The target is a general stress protein from Chitinophagaceae: MNSWKRVEEIEDFYTLLENSATKPQIIFKDSTTCGISAHAKHRLKEGYGQLEGKVDFNYLDLLSFRPISNLIAKELKVTHQSPQIIVLKDKQVVYTSSHHAIDPAVIARHLS

The starting nanobody, numbered sequentially along its chain, is: EVQLLESGGGEVQPGGSLRLSCAASGFELRRSIISWYRQAPGKQREWVSEIGMLGVATYAESVKGRFTISRDNAKNTLYLQMSSLRAEDTAVYYCAKTDVTPDGIRVSHWGQGTLVTVKP

Here is the predicted structure of the unmutated complex.
């Protein structure tokens, strides 16, 4: 979490799209008052070693930044879920998962 | 400073075509969400079409299949190709830069507009 870049405005989204051309990007949409989100976040942190150096992490606080979350769903054509991860490579969505399916080992398999 | 300058408006017969342009300066179109709006006499300004950073175009139902939004990033110019024009398309057309903030989505900058008149 502390090393994750926050997605709070349109420039943040543009930057991660550009970065996805050179390194895969994860967007994690977190509902900070939701137990399912808290568990998903914990699993991602516990599995950080499997992902470190292979991907950049981008964190979106859904309760504070719903307009940017809606923009992301529209631009990427990914139906909004909460919590949700979206994996981007070269400006393309290569994997998404939500709720209890969010699993760092599964994510890692889509980064190669 | 952000500036938007529309051109290409004029008079056209029903069923005709026009291509509108919006020259942008002070920012890069490719980094932005840019829209066309229109305002008929006596009416509120209404959204017409939008193109996002990934080139995804969306349209108001009233113009779907007749209008095409596009952009040329090298010229920093937005276009609206209008075909099968109808009398109800008569309006001043504006291009608009959209900002997304924690408080919401809103137009941050408007062009001056270009008038499209579809003759009776």
């Amino acid at each position: 979490m502390n090393s994750w870049k926050r997605v709070e405005e349109i420039e943040d989204f543009y930057t991660l799209l550009e970065n996805s051309a050179t390194k895969p990007q994860i967007i994690f949409k977190d509902s900070t008052t939701c137990g399912i989100s808290a568990h998903a976040k914990h699993r991602l942190k516990e599995g950080y070693g499997q992902l470190e150096g292979k991907v950049d992490f981008n964190y979106l606080d859904l309760l504070s930044f719903r307009p940017i979350s809606n923009l992301i769903a529209k631009e990427l054509k990914v139906t909004h879920q909460s919590p949700q991860i979206i994996v981007l490579k070269d400006k393309q969505v290569v994997y998404t998962s939500s709720h209890h399916a969010i699993d760092p080992a599964v994510i890692a398999r889509h980064l190669s | 400073e952000v500036q938007l300058l529309e051109s290409g408006g004029g008079e056209v017969q029903p069923g005709g075509s026009l291509r509108l342009s919006c020259a942008a300066s002070g920012f890069e179109l490719r980094r932005s969400i840019i829209s066309w709006y229109r305002q008929a006499p006596g009416k509120q300004r209404e959204w017409v079409s939008e193109i996002g950073m990934l080139g995804v175009a969306t349209y108001a139902e009233s113009v779907k299949g007749r209008f095409t939004i596009s952009r040329d990033n090298a010229k920093n110019t937005l276009y609206l190709q209008m075909s099968s024009l109808r009398a109800e398309d008569t309006a001043v057309y504006y291009c608009a830069k959209t900002d997304v903030t924690p408080d919401g989505i809103r137009v941050s900058h408007w062009g001056q507009g270009t008038l499209v008149t579809v003759k009776p």

Every structure and effect described here rests on a computed prediction of the interface, not on measurement.

Trial 1, L54Y/P102L, is predicted to impair binding severely. In the starting design, L54 in CDR2 rests against target L17, E75 and K91 and makes a backbone hydrogen bond to E75, while P102 in CDR3 lies on target F65. The variant cannot be placed reliably, so either swap could be responsible.

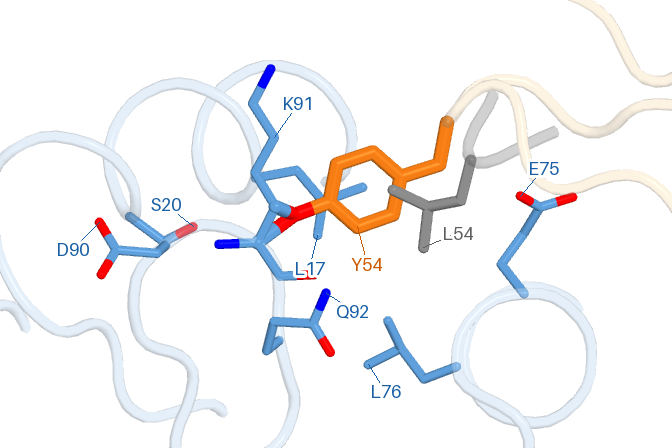
L54Y beside target L17, E75 and K91, with the old side chain gray, the new one orange and target residues blue. Here and below, any dashes link polar atoms that lie close in one sampled model; the text goes by what most predictions agree on, which may be fewer bonds.

Trial 2 makes R30K/S32Y in CDR1, and predicted binding is improved. K30 settles against target Y14, which the arginine only grazed. Where serine had no steady partner, Y32 meets target I10 and hydrogen-bonds to E11, plausibly because tyrosine offers both a nonpolar ring and a hydroxyl. Although binder L54 loses its contacts with target E75, this pair of swaps becomes the running best.

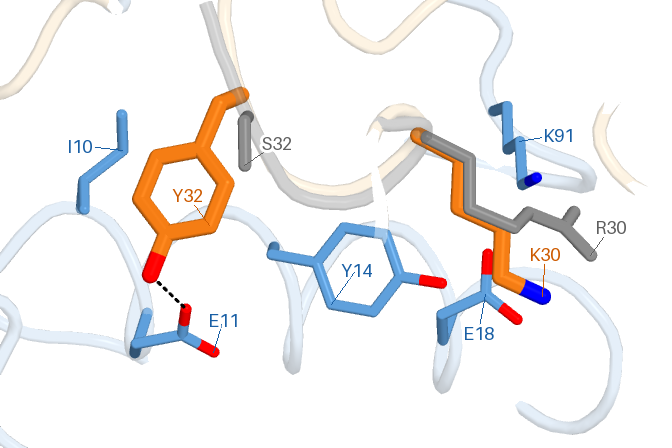
R30K/S32Y with target I10, E11, Y14 and E18.

Trial 3, I33R/M53F/P102M/I105W, brings a large predicted loss. Binder M53 normally sits in a hydrophobic patch formed by the target's helical I10, F13, Y14 and L17, and binder I33 and I105 both touch target L71. Rigid rings or a new charge may fit poorly here, but there is no dependable structure to check.

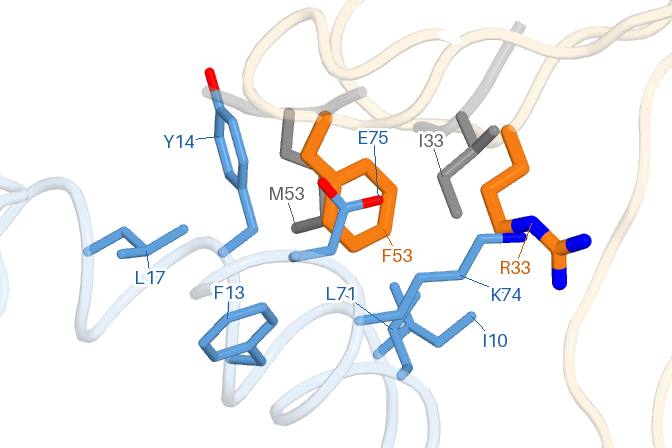
M53F and I33R among target I10, F13, Y14, L17 and L71.

Trial 4, R31H/M53L/L54S/G104A, is expected to hurt badly. Histidine is unlikely to keep the salt bridge from binder R31 to target E11, and serine offers little to replace leucine against target L17 and K91. The binding mode becomes uncertain, and the four effects cannot be separated.

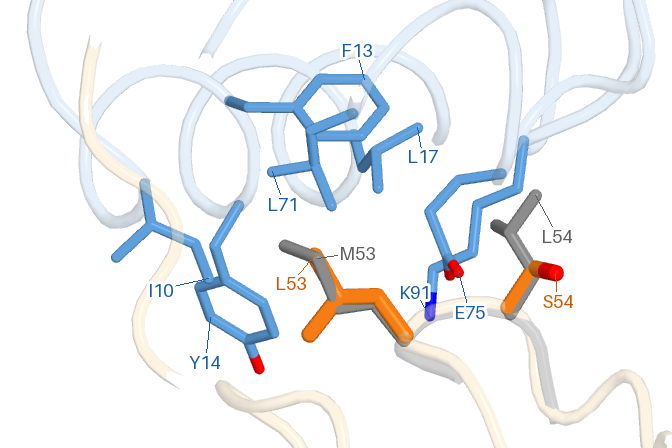
M53L and L54S laid onto the earlier design's pose, near target F13, Y14, L17 and K91.

With E50I/G52A/L54G/V100P in trial 5, predicted binding is sharply reduced. The swaps remove the acid that pairs with target K74, the leucine on target L17, and the valine nestled among target I10, P67, I68 and L71. No clear pose emerges, perhaps because several anchors change at once.

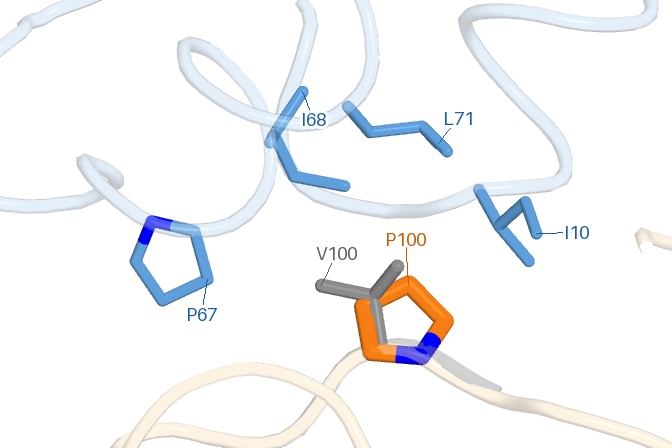
V100P superimposed on the earlier design's pose, with target I10, P67, I68 and L71.

Trial 6, K30P/Y32L/L54V/P102T, is predicted to destabilize the complex greatly. Leucine cannot make the side-chain hydrogen bond a tyrosine offers to target E11, proline may distort CDR1 beside target Y14, and valine has less reach toward target L17. These remain inferences, since the variant's placement is unresolved.

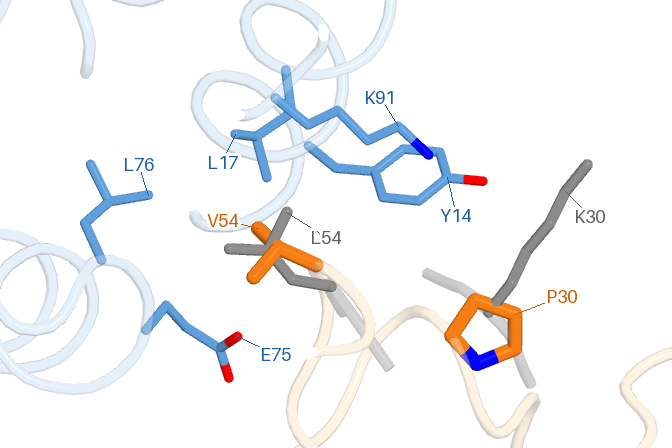
L54V and K30P with target Y14, L17 and K91.

Trial 7, R31K/I33V/M53L/T58Y, leaves predicted binding essentially unchanged. L53 keeps methionine's hydrophobic partners and its backbone hydrogen bond to target E75. K31 stays on target Y14 but loses the E11 salt bridge, and V33 makes only faint contact. Meanwhile Y58 gains target K74 and binder L54 recovers target E75, so gains and losses may cancel. The swaps are not kept.

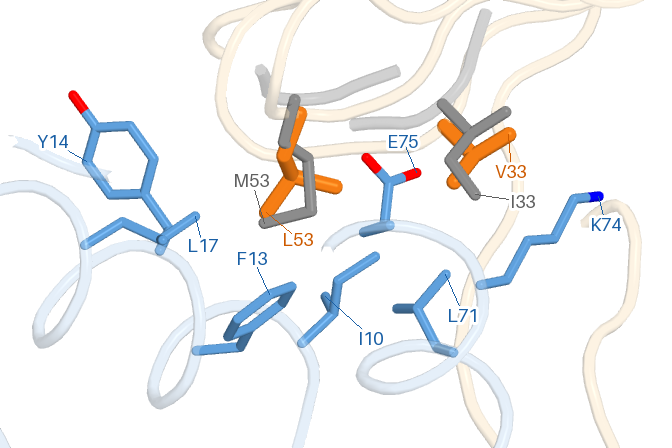
M53L and I33V with target I10, F13, Y14, L17, L71 and E75.

Trial 8, R31N/I105V, gives a large predicted loss. Asparagine has neither arginine's charge for target E11 nor its length to lie along Y14, and valine shortens the side chain that meets target L71. No reliable pose results. Since trial 7 tolerates losing the salt bridge, that loss alone may not be the explanation.

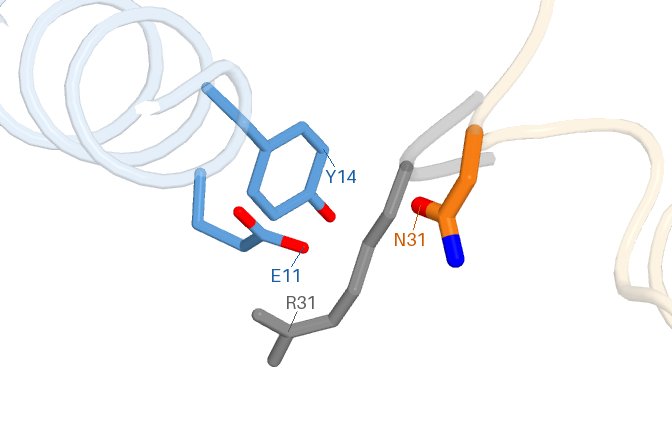
R31N next to target E11 and Y14.

In trial 9, L54E/P102E is expected to hurt substantially. Binder P102 only brushes target P67, whereas L54 lies against target L17 and K91. Glutamate could in principle pair with that lysine, but it would also put charge near the target's nonpolar L17 and acidic E75. The modelled complex is too uncertain to confirm this.

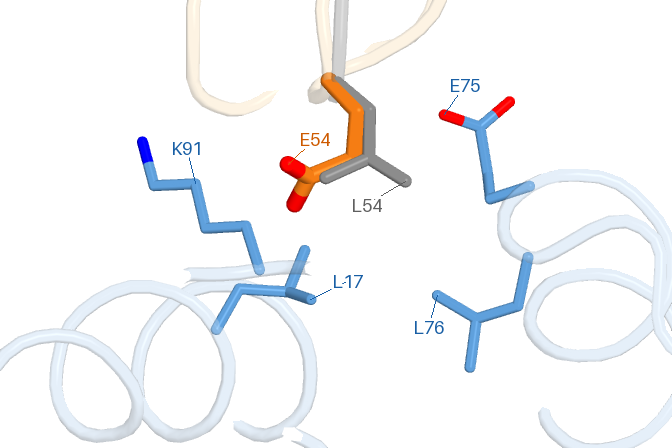
L54E placed on the earlier design's pose, near target L17, E75 and K91.

Trial 10 introduces R31F/Y32R/T101Y/P102V, and predicted binding is reduced. F31 still touches target E11 and Y14, but CDR1 loses both its salt bridge and its hydrogen bond to E11. In CDR3, Y101 and V102 gain backbone hydrogen bonds to target N70, while V100 slips off target I10 and I68. The new bonds apparently do not repay those losses.

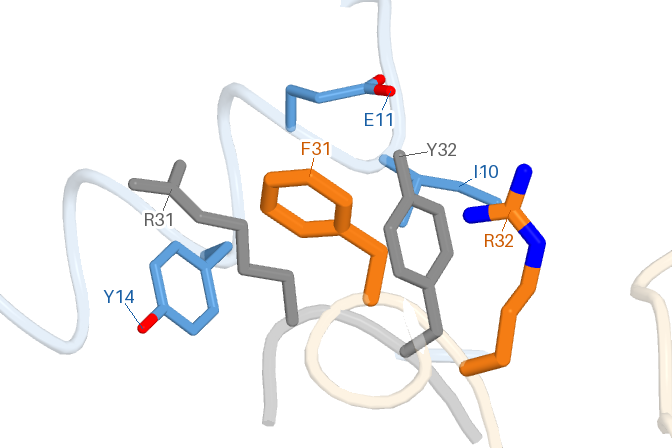
R31F/Y32R with target I10, E11 and Y14.

Trial 11, R31F/L54E, is predicted to impair binding severely. It gives up both the charge facing target E11 and the nonpolar side chain on target L17, leaving no trustworthy pose. R31F also appears in the milder loss of trial 10, which casts suspicion on L54E without isolating it.

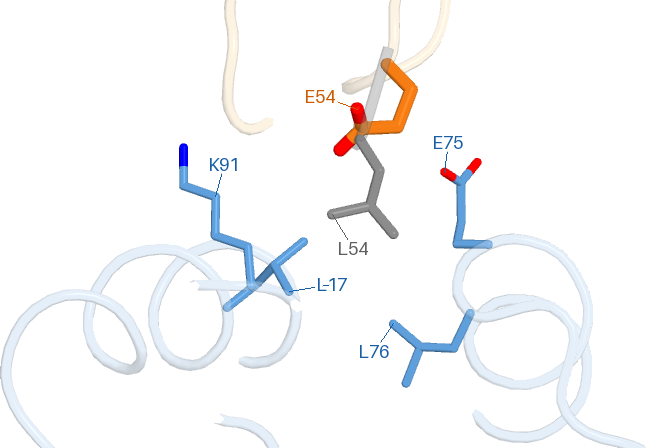
L54E beside target L17, E75, L76 and K91.

For trial 12, R31A/I33L/M53A/V100A, the predicted loss is large. The alanines cut back side chains that engage target E11, the patch around F13, and the surface at P67 and I68. Too little contact may remain to define an orientation, and the part played by I33L, beside target L71, is unknown.

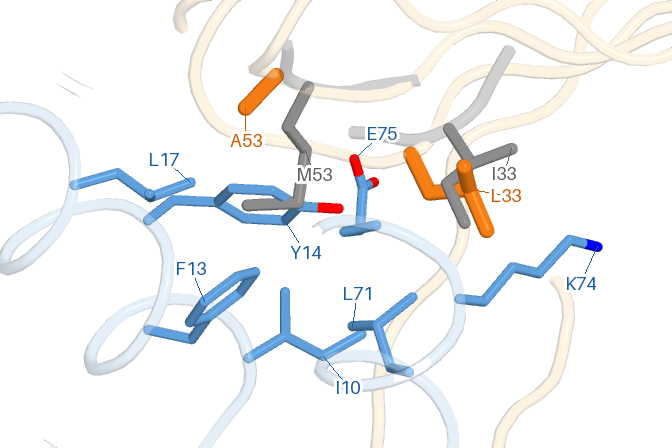
M53A and I33L with target I10, F13, Y14, L17 and L71.

Trial 13, I33V/P102R/I105Y, is predicted to stabilize the complex. The long R102 side chain reaches the target's loop residues S64 and F65, where proline only skimmed P67. V33 keeps target L71 and trades E75 for I10, while Y105 makes only glancing contact. Binder L54 also regains its backbone hydrogen bond to target E75. The extra reach and the reseated CDR2 may both contribute, and all three swaps join the running best.

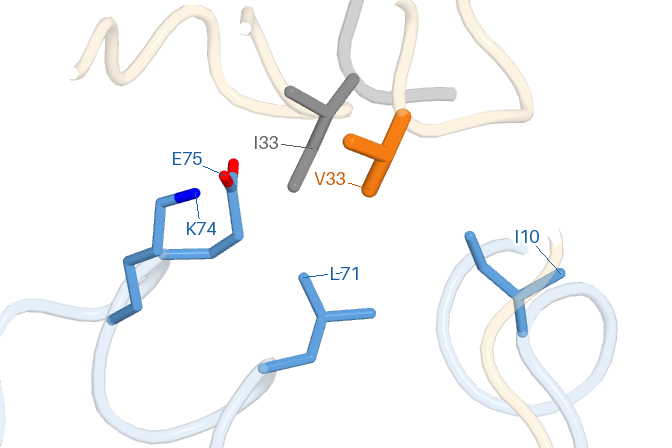
I33V among target I10, L71, K74 and E75.

Trial 14, V56Y/G104E, is expected to hurt. Binder position 56 shifts from target E75 to K77, and E104, like the glycine before it, hardly meets target P67. The contacts do not explain the loss, though replacing glycine might restrict the shape of CDR3.

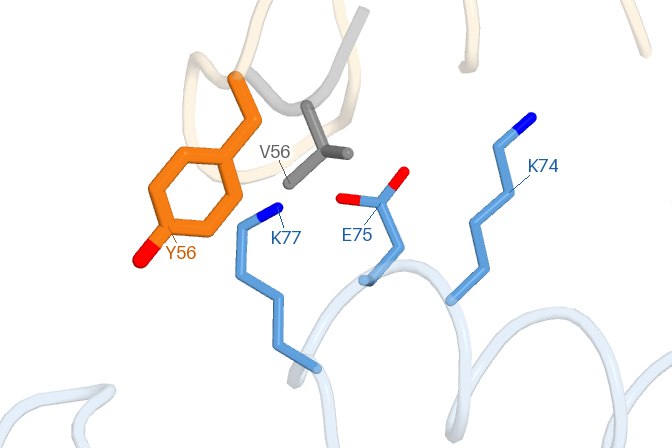
V56Y with target K74, E75 and K77.

Trial 15 makes K30F/Y32N/V33A/E50I, and predicted binding is greatly reduced. The smaller residues at 32 and 33 probably cover less of target I10 and L71, and isoleucine cannot form the salt bridge with target K74. With no settled pose, the fit of F30 against target Y14 cannot be judged.

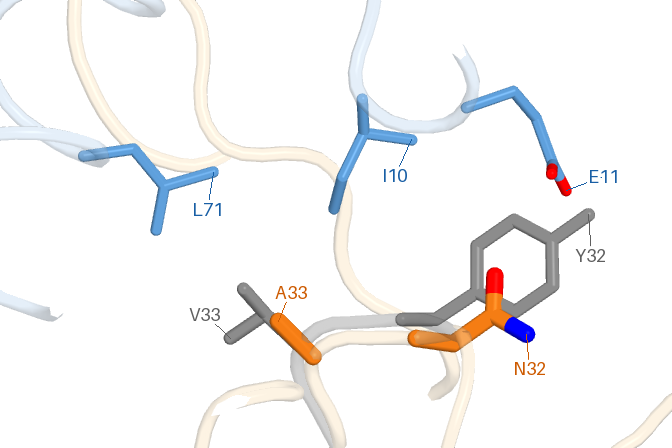
Y32N/V33A overlaid on the earlier design's pose, with target I10, E11 and L71.

Trial 16, R31E/V33T/E50Q, is predicted to destabilize the complex strongly. It alters both salt bridges, setting an acid opposite target E11 and neutralizing the partner of target K74. Threonine also brings a hydroxyl toward the target's nonpolar I10 and L71. Poor charge matching is a likely cause, although the resulting geometry is uncertain.

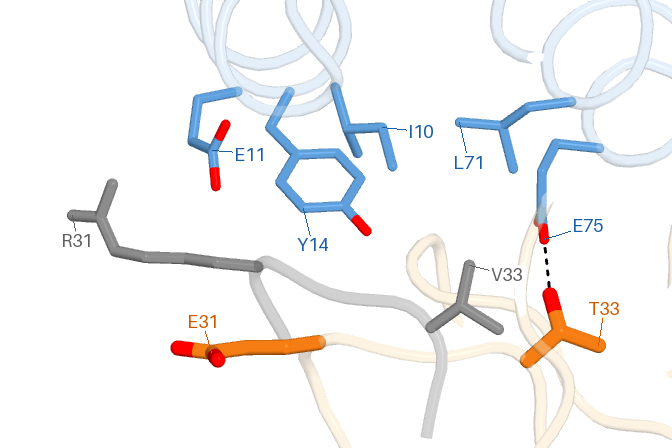
R31E/V33T near target I10, E11, Y14 and L71.

Trial 17, M53Y/V100I, produces a large predicted loss. Y53 leaves target I10, F13 and L71, lying instead on Y14, L17 and K91 and hydrogen-bonding to E18 and K91. I100 keeps valine's partners and adds target I10, but binder K30 and R31 come off target Y14 and the E11 salt bridge breaks. Tyrosine seems to fit the hydrophobic patch poorly, gaining polar contacts at the expense of CDR1.

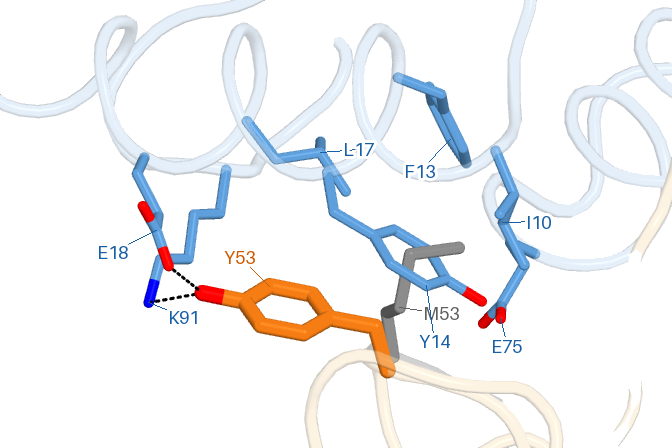
M53Y with target I10, F13, Y14, L17, E18 and K91.

In trial 18, K30V/L54H/T58W/R102Y is predicted to impair binding heavily. Each swap replaces a contacting residue: K30 on target Y14, L54 on target L17, E75 and K91, T58 hydrogen-bonded to target K74, and R102 on target S64 and F65. No credible pose shows which matters most.

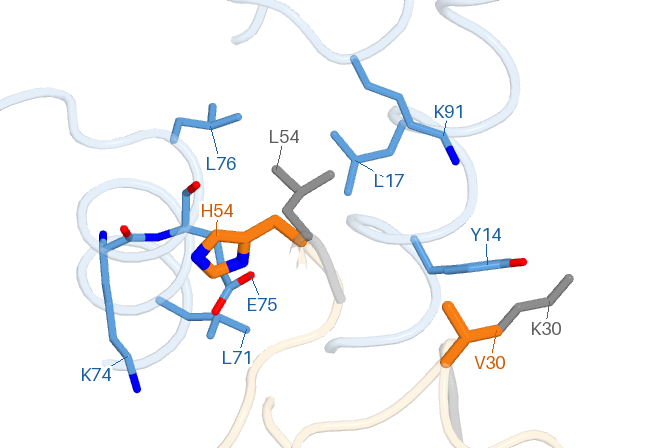
L54H and K30V laid onto the earlier design's pose, beside target Y14, L17, E75 and K91.

Trial 19, M53L/V56Y/T58Y/D103Y, yields a predicted gain. L53 holds target I10, F13 and Y14, exchanges L71 for L17, and keeps the backbone bond to E75. Y56 and Y58 lie against target K77 and K74, respectively, plausibly because rings suit the long aliphatic stems of lysines. Y103 scarcely reaches target P67, but binder V100 gains packing and a backbone-to-backbone hydrogen bond with target I10. M53L and T58Y appear in the neutral trial 7 and V56Y in the loss of trial 14, so credit goes to the combination, which is kept.

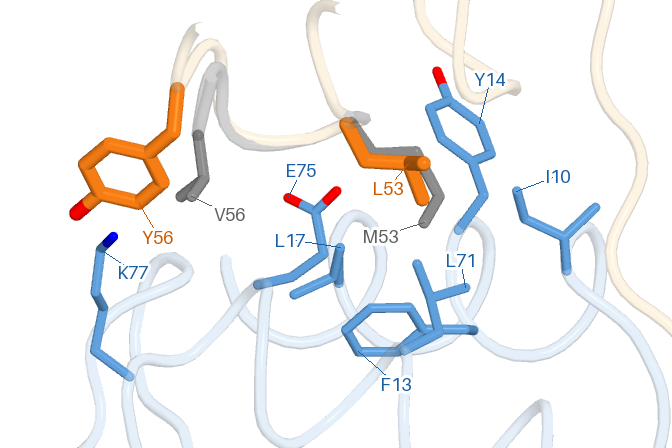
M53L/V56Y with target I10, F13, Y14, L17, E75 and K77.

The overall best design carries R30K/S32Y/I33V/M53L/V56Y/T58Y/P102R/D103Y/I105Y and is predicted to bind far better than the start, with a confidently modelled interface: EVQLLESGGGEVQPGGSLRLSCAASGFELKRYVISWYRQAPGKQREWVSEIGLLGYAYYAESVKGRFTISRDNAKNTLYLQMSSLRAEDTAVYYCAKTDVTRYGYRVSHWGQGTLVTVKP

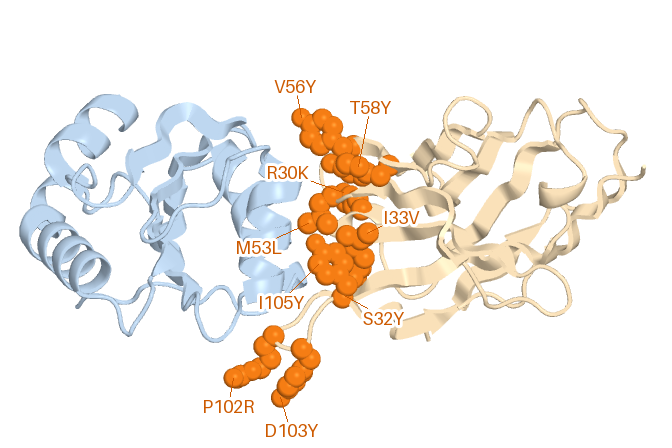
The whole final complex, with the target pale blue, the binder pale orange and side chains that differ from the start as orange spheres.

The predictions favor a binder with a core of medium-sized nonpolar side chains: leucine or methionine at 53 against target I10, F13 and Y14, leucine at 54 against target L17 and K91, and valine at 100 against target I10, P67, I68 and L71. Backbone hydrogen bonds from binder 53 and 54 to target E75 support this core, and valine or isoleucine is tolerated at 33.

Around the core, they favor salt bridges from binder R31 to target E11 and from binder E50 to target K74, along with Y32 on target I10 and E11 and K30 on target Y14. Tyrosines at 56 and 58 beside the target's lysines, and arginine at 102 by target S64 and F65, belong to favorable combinations.

The predictions disfavor designs that replace binder L54, E50 or V100, put an aromatic residue or alanine at 53, or remove the positive charge at 31. Because every trial changes several residues, these preferences are patterns across combinations, and no swap's individual effect is established.